# Design review: a nanobody against a RelE/ParE family toxin

A phenylalanine on a helix, flanked by leucines and acidic residues, marks the site on this target, a RelE/ParE family toxin from a type II toxin-antitoxin system of Pseudomonadota.

Target sequence: MPSSIESALFRKLEILDAAQAESDLRIPPGNRFEHLEGNLKGWCSIRVNKQYRLIFQWVDGVALNTYLDPHRY

Starting nanobody: QLQLVESGGGLVQAGGSLRLSCTASGSAYLIGWFRQGPGKEREFVAVINIARGQTYYVDSVKGRFTISRDNAKNTLYLQMNSLKSEDTAVYYCAAVISAGSDEIYWGKGTRVTVSS

Predicted complex (target, then binder):
Amino acid sequence: MPSSIESALFRKLEILDAAQAESDLRIPPGNRFEHLEGNLKGWCSIRVNKQYRLIFQWVDGVALNTYLDPHRY
Amino acid sequence: QLQLVESGGGLVQAGGSLRLSCTASGSAYLIGWFRQGPGKEREFVAVINIARGQTYYVDSVKGRFTISRDNAKNTLYLQMNSLKSEDTAVYYCAAVISAGSDEIYWGKGTRVTVSS
Repeated sequence: MPSSIESALFRKLEILDAAQAESDLRIPPGNRFEHLEGNLKGWCSIRVNKQYRLIFQWVDGVALNTYLDPHRY
Repeated sequence: QLQLVESGGGLVQAGGSLRLSCTASGSAYLIGWFRQGPGKEREFVAVINIARGQTYYVDSVKGRFTISRDNAKNTLYLQMNSLKSEDTAVYYCAAVISAGSDEIYWGKGTRVTVSS
């Protein structure tokens, strides 16, 4: 079935919530996990869909200060 | 089968504050707020992990809105400060009961109008 943004978002939040290490965030590869640069140095991201990503700080196995951020892939 | 009932919406002046409530009929894994403004698609606002308190926000409300919960009352709150006209929307409570579930439960919404 086609996923709504809401379904995709909840699925990605479940991944962040369940992950214990950064390596968990790289699976599946569609997450496009990356450490951000520039003004967002110290932040990470995973893809939600073509239009949005989640950005967050990864500290001791927990995603902190997580935000949904517009981003084109 | 989770029932979600929103309350707290209303008319408020720009710069003002409102607190929305969402009472759930049972437990949820992730619960939060979406909104739909006039002529717009429904958009994510904020979500919280009920058990751990971990929060997630859309960038446009960062620093202005705070999501919280009272687990004893099965109630979710959204404190909305520094309201702007673009925050005008019907605000919906939404939840997922368990990890891996594709089913999202929705409330009927509560209307927030921010006047200039």

That phenylalanine is F10, and the starting binder surrounds it with L30, F34, V47, V96 and I104. Target E6 and D17 offer polar contacts on either side, while binder Y57 pairs with the backbone of target T66 and L68.

All structures and effects on binding come from computational prediction, not measurement. Each round mutates the best binder so far, called the reference, and is compared with it. Numbering is sequential along each chain and follows no antibody scheme.

## 1. L30V/V47L

Binder L30 and V47 both rest against target F10 and L13, and L30 also reaches E14. The change seems to hurt predicted binding. The variant has no reliable placement on the target, and neither mutation can be singled out.

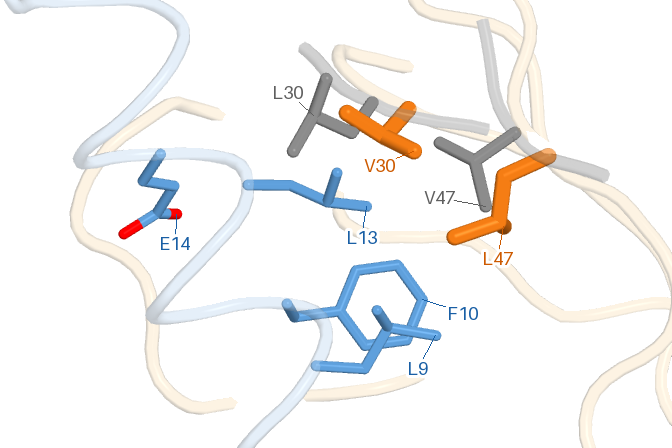
L30V/V47L near target F10, L13 and E14, with old side chains gray, new ones orange and target residues blue. The close-ups each come from a single predicted structure, whose polar contacts are dashed; a bond that most other predictions lack is treated as absent in the text.

## 2. R52K/G100Y

Binder R52 forms a salt bridge with target D17 and hydrogen-bonds to its backbone, while the G100 backbone bonds to target E14. The predicted effect is unfavorable for binding. The modelled geometry is too uncertain to say why.

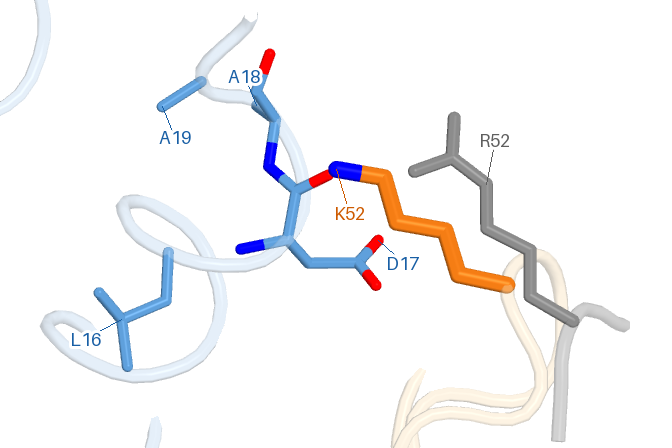
R52K laid onto the reference pose, near target D17.

## 3. V96L/I104G

Binder V96 touches target F10, and I104 lies across E6, S7 and F10. With V96L/I104G, the binder's modelled hold loosens. No dependable pose emerges; glycine may uncover F10, or leucine may crowd it.

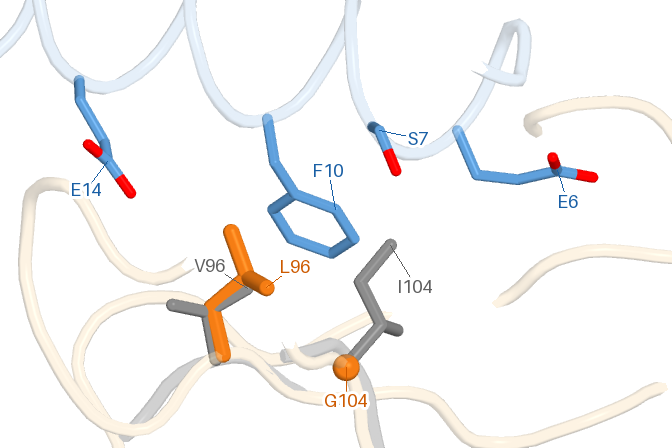
V96L/I104G laid onto the reference pose, near target E6, S7 and F10.

## 4. Y56N

Binder Y56 leans on target L13 and T66. The mutation compromises predicted affinity. Its contacts are uncertain, but a small amide probably cannot replace the ring's broad packing surface.

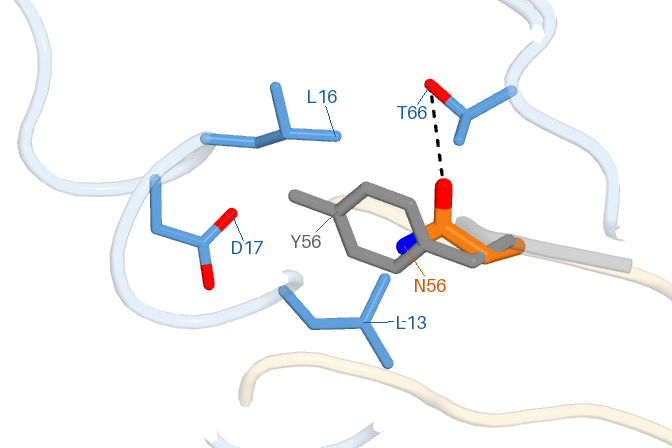
Y56N beside target L13 and T66.

## 5. T55L/G100Y

Binder T55 has no consistent target contact, and G100 makes its backbone bond to target E14. The change seems to hurt in the prediction, leaving no clear pose. Both pairs containing G100Y lose, which casts suspicion on the bulky tyrosine without isolating it.

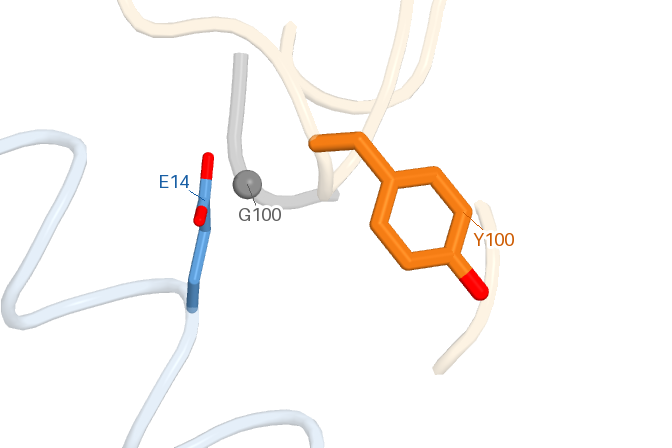
G100Y laid onto the reference pose, beside target E14.

## 6. L30V

Binder L30, which contacts target F10, L13 and E14, now changes alone. The computed effect on binding is unfavorable. The placement is unresolved, but the shorter, beta-branched valine may fit the helix less well. This mutation could account for round 1.

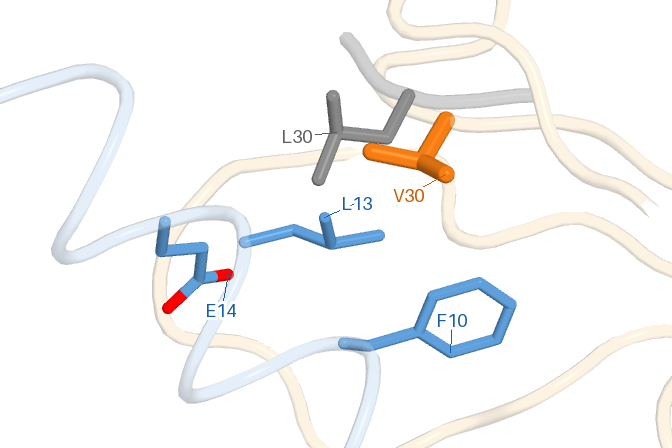
L30V facing target F10, L13 and E14.

## 7. R52H/I104T

Binder R52 pairs with target D17, and I104 covers E6, S7 and F10. With R52H/I104T, the predicted grip loosens. No trustworthy contacts emerge, though small, polar threonine is plausibly a poor partner for F10.

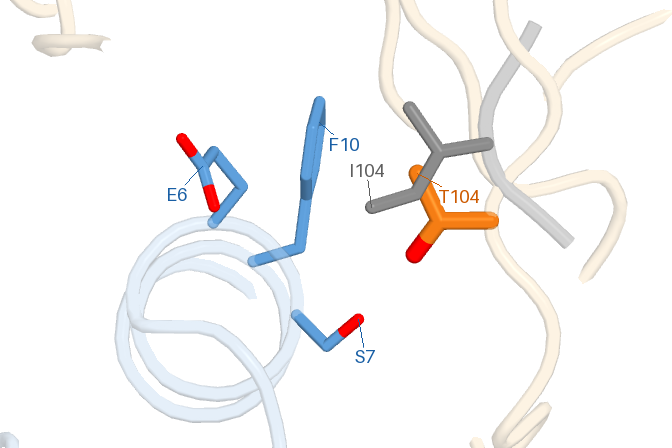
I104T beside target E6, S7 and F10.

## 8. Y56R

Arginine replaces the binder ring that lies against target L13 and T66. The mutation lowers expected affinity, and the pose is indeterminate. Since short asparagine and long arginine both lose, aromatic packing probably matters more than reach.

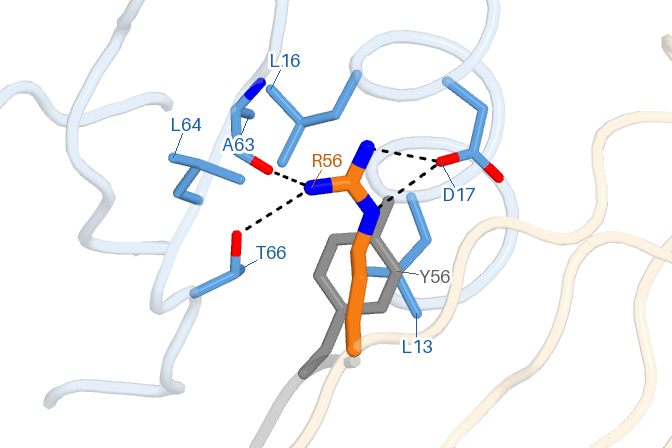
Y56R among target L13, D17 and T66.

## 9. Q54S/T55I

Binder Q54 hydrogen-bonds to the backbone of target A63, while T55 has no lasting partner. The change seems to hurt computed binding. Serine may be too short to keep the bond, but there is no reliable structure to check.

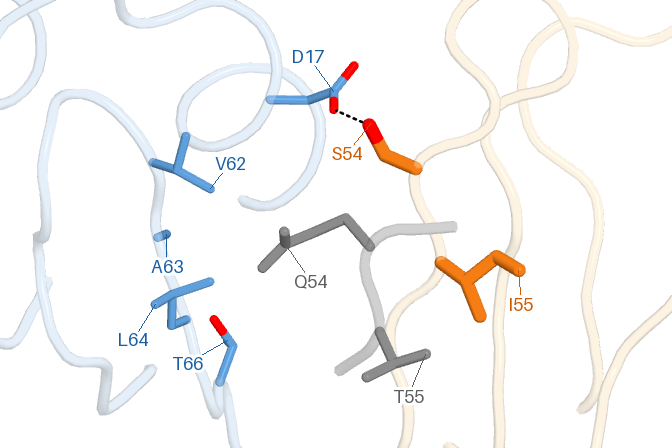
Q54S/T55I near target V62, A63 and T66.

## 10. R52H

Binder R52, which engages both the charge and the backbone of target D17, changes alone. The predicted effect is roughly neutral, and the starting design remains the reference.

H52 hydrogen-bonds to D17 without the salt bridge, so that bridge appears dispensable here. This points to I104T as the likelier cause of the loss in round 7.

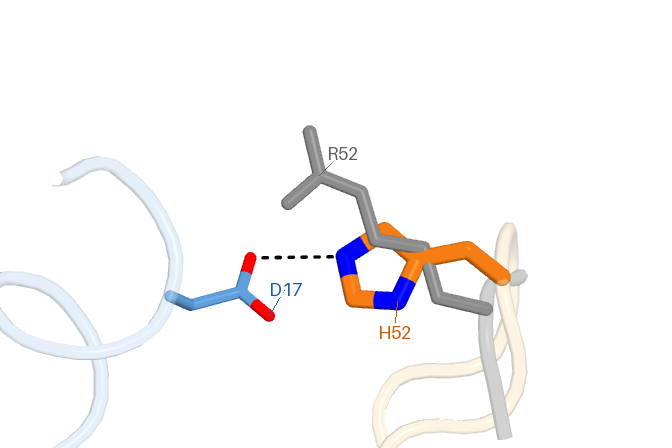
R52H beside target D17.

## 11. L30I/V47Q

Binder L30 and V47 share the hydrophobic patch formed by target F10 and L13. With L30I/V47Q, the modelled hold weakens. The complex is poorly defined; burying a polar amide or moving the side-chain branch could each be costly.

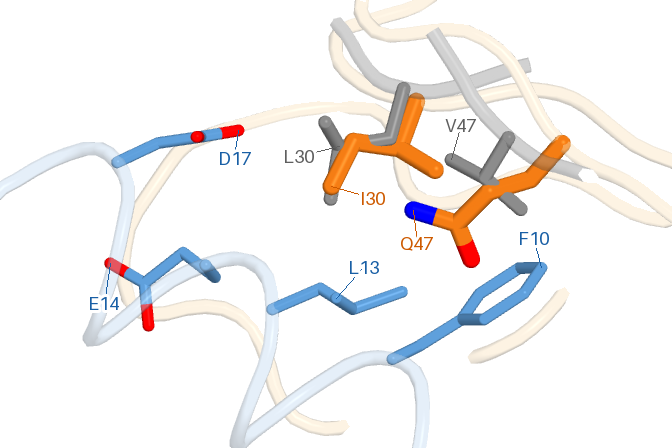
L30I/V47Q facing target F10 and L13.

## 12. N49D/Q54I

Binder N49 touches and hydrogen-bonds to target D17, and Q54 bonds to the A63 backbone. The pair greatly boosts predicted affinity and becomes the reference.

I54 now rests on target V62, and binder V58 gains contact with target L68. D49 stays against D17 but trades its hydrogen bond for a close approach of like charges. The added hydrophobic packing plausibly outweighs that repulsion, although neither mutation is tested alone.

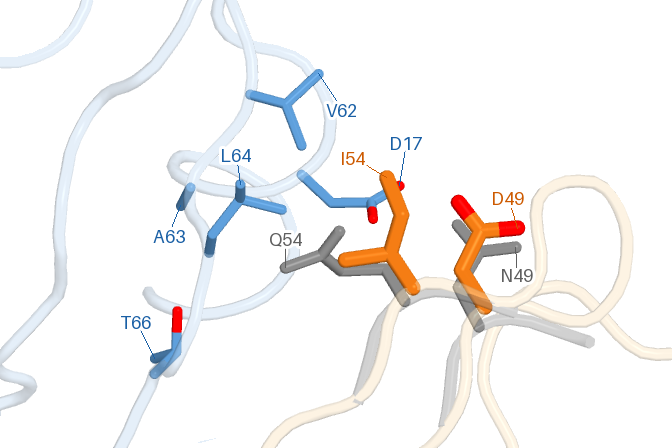
N49D/Q54I near target D17, V62 and A63.

## 13. L30Y/S98G

Binder L30 sits against target F10, L13 and E14, while S98 only grazes E14. The change seems to hurt predicted binding badly.

Y30 keeps the leucine's partners and adds a hydrogen bond to target D17, and G98 remains peripheral. However, binder Y29 loses its bond and packing with D17, and binder F34 leaves target L9. The larger ring may displace its neighbors, or glycine may slacken its loop.

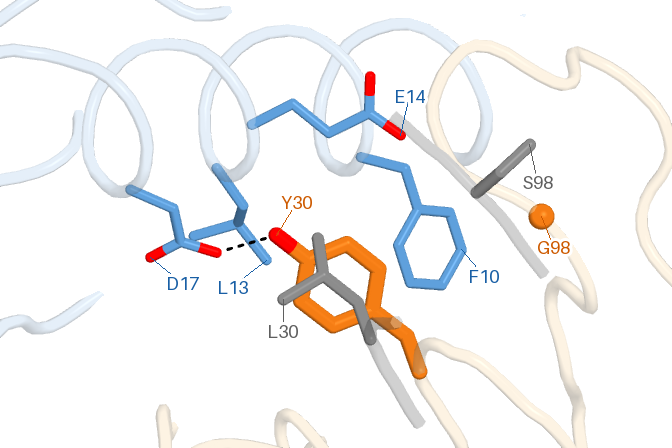
L30Y/S98G near target F10, E14 and D17.

## 14. R52K

Binder R52 holds target D17 through a salt bridge and a hydrogen bond to its backbone. The computed effect is favorable for binding, and R52K joins the reference.

K52 makes the same interactions, so the contacts do not explain the gain. The result adds suspicion to G100Y in round 2, although the background differs.

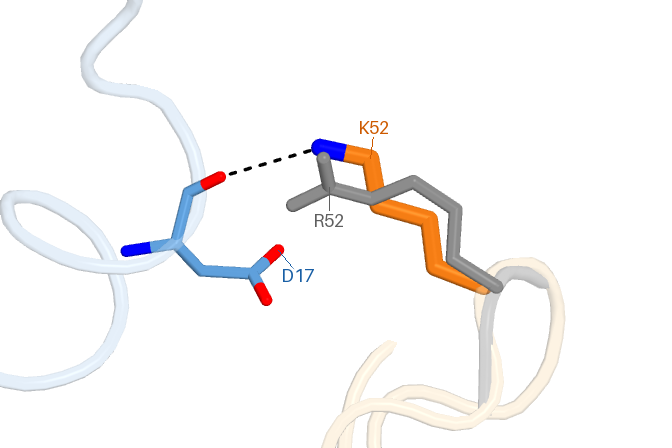
R52K beside target D17.

## 15. A99K/I104R

Binder A99 only brushes target E14, while I104 lies against E6 and F10. With A99K/I104R, the predicted hold loosens sharply.

K99 stays marginal. R104 keeps F10 but loses E6, and binder V47 also loses F10. A long, charged side chain probably disturbs the hydrophobic cluster around that ring.

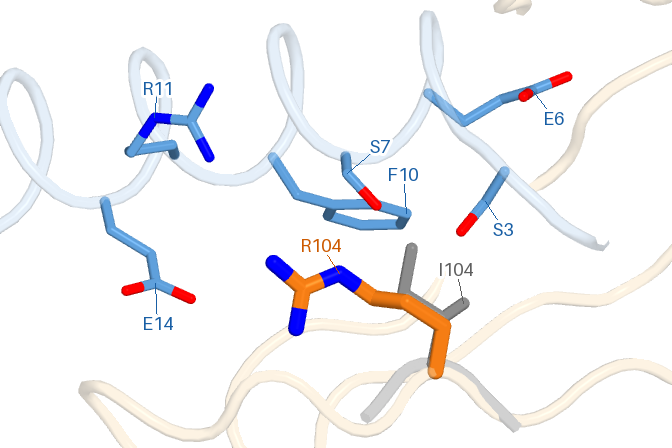
I104R near target E6, F10 and R11.

## 16. D49N/I104R

Binder D49 sits close to the like-charged target D17, and I104 contacts E6 and F10. The pair severely compromises modelled affinity, and no credible pose results. I104R is common to this loss and the previous one, making it the likely cause.

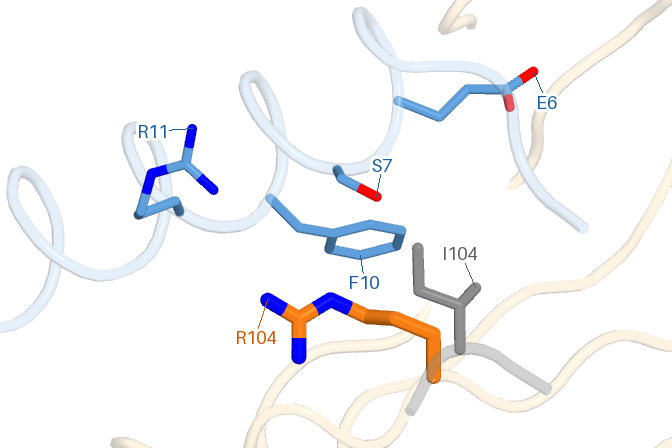
I104R beside target E6, S7, F10 and R11.

## 17. D49N/A99K

Binder D49 presses against target D17, and A99 skims E14. The change seems to help predicted binding, and both mutations are kept.

N49 regains its hydrogen bond to D17, and binder K52 adds packing there, while K99 only grazes E14 and D17. Binder I54 loses target V62, and Y56 gives up the bond and packing it had acquired with D17. Relief of repulsion may explain the gain, as may a positive charge near the acidic helix. Both mutations lose when paired with I104R, which further implicates that arginine.

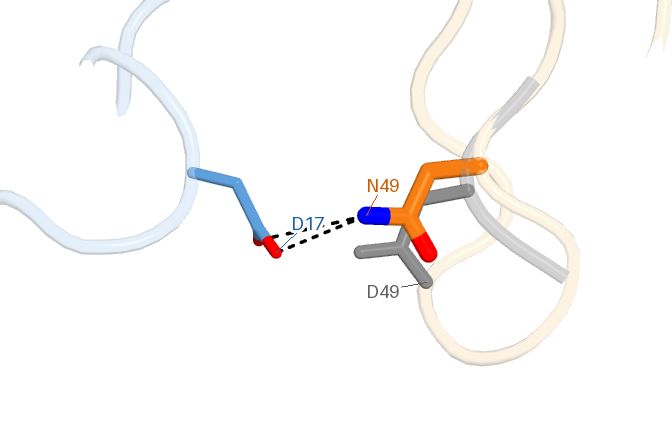
D49N beside target D17.

## The resulting design

The best design is that of round 17. It carries Q54I/R52K/A99K, is predicted to bind far better than the start, and has a confidently modelled interface.

Final sequence: QLQLVESGGGLVQAGGSLRLSCTASGSAYLIGWFRQGPGKEREFVAVINIAKGITYYVDSVKGRFTISRDNAKNTLYLQMNSLKSEDTAVYYCAAVISKGSDEIYWGKGTRVTVSS

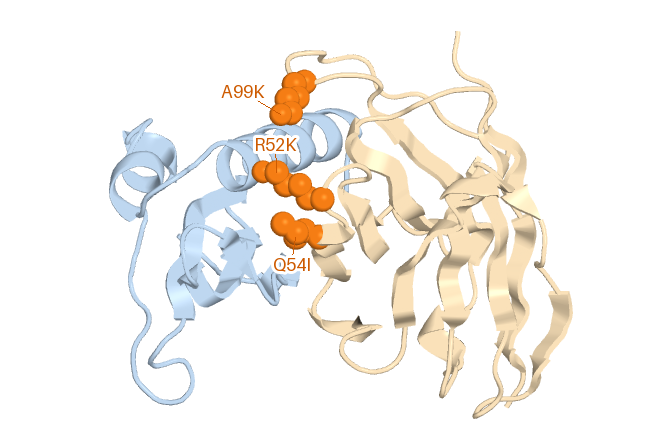
The final complex, with the target pale blue, the binder pale orange and the Q54I/R52K/A99K side chains as orange spheres.

## What this target wants

The predictions favor a hydrophobic cradle for target L9, F10 and L13, built from binder L30, F34, F44, V47, Y56, V96 and I104. The case for leucine at 30 and tyrosine at 56 rests on single mutations, and that for isoleucine at 104 on consistent losses in pairs. Binder Y57 and D59 supply backbone pairing with the target strand around L68, and R42 forms a salt bridge with target E6, though none of these is varied.

Around target D17, they favor hydrogen-bond donors: binder Y29, N49 and K52, with lysine preferred to arginine. Isoleucine at 54 accompanies the large gain, although its V62 contact does not persist, and lysine at 99 is supported only as part of a pair.

They disfavor shortening binder L30, replacing the Y56 ring with a polar or charged chain, and putting glycine, threonine or arginine at 104. On paired evidence, tyrosine at 30 or 100 is also best avoided.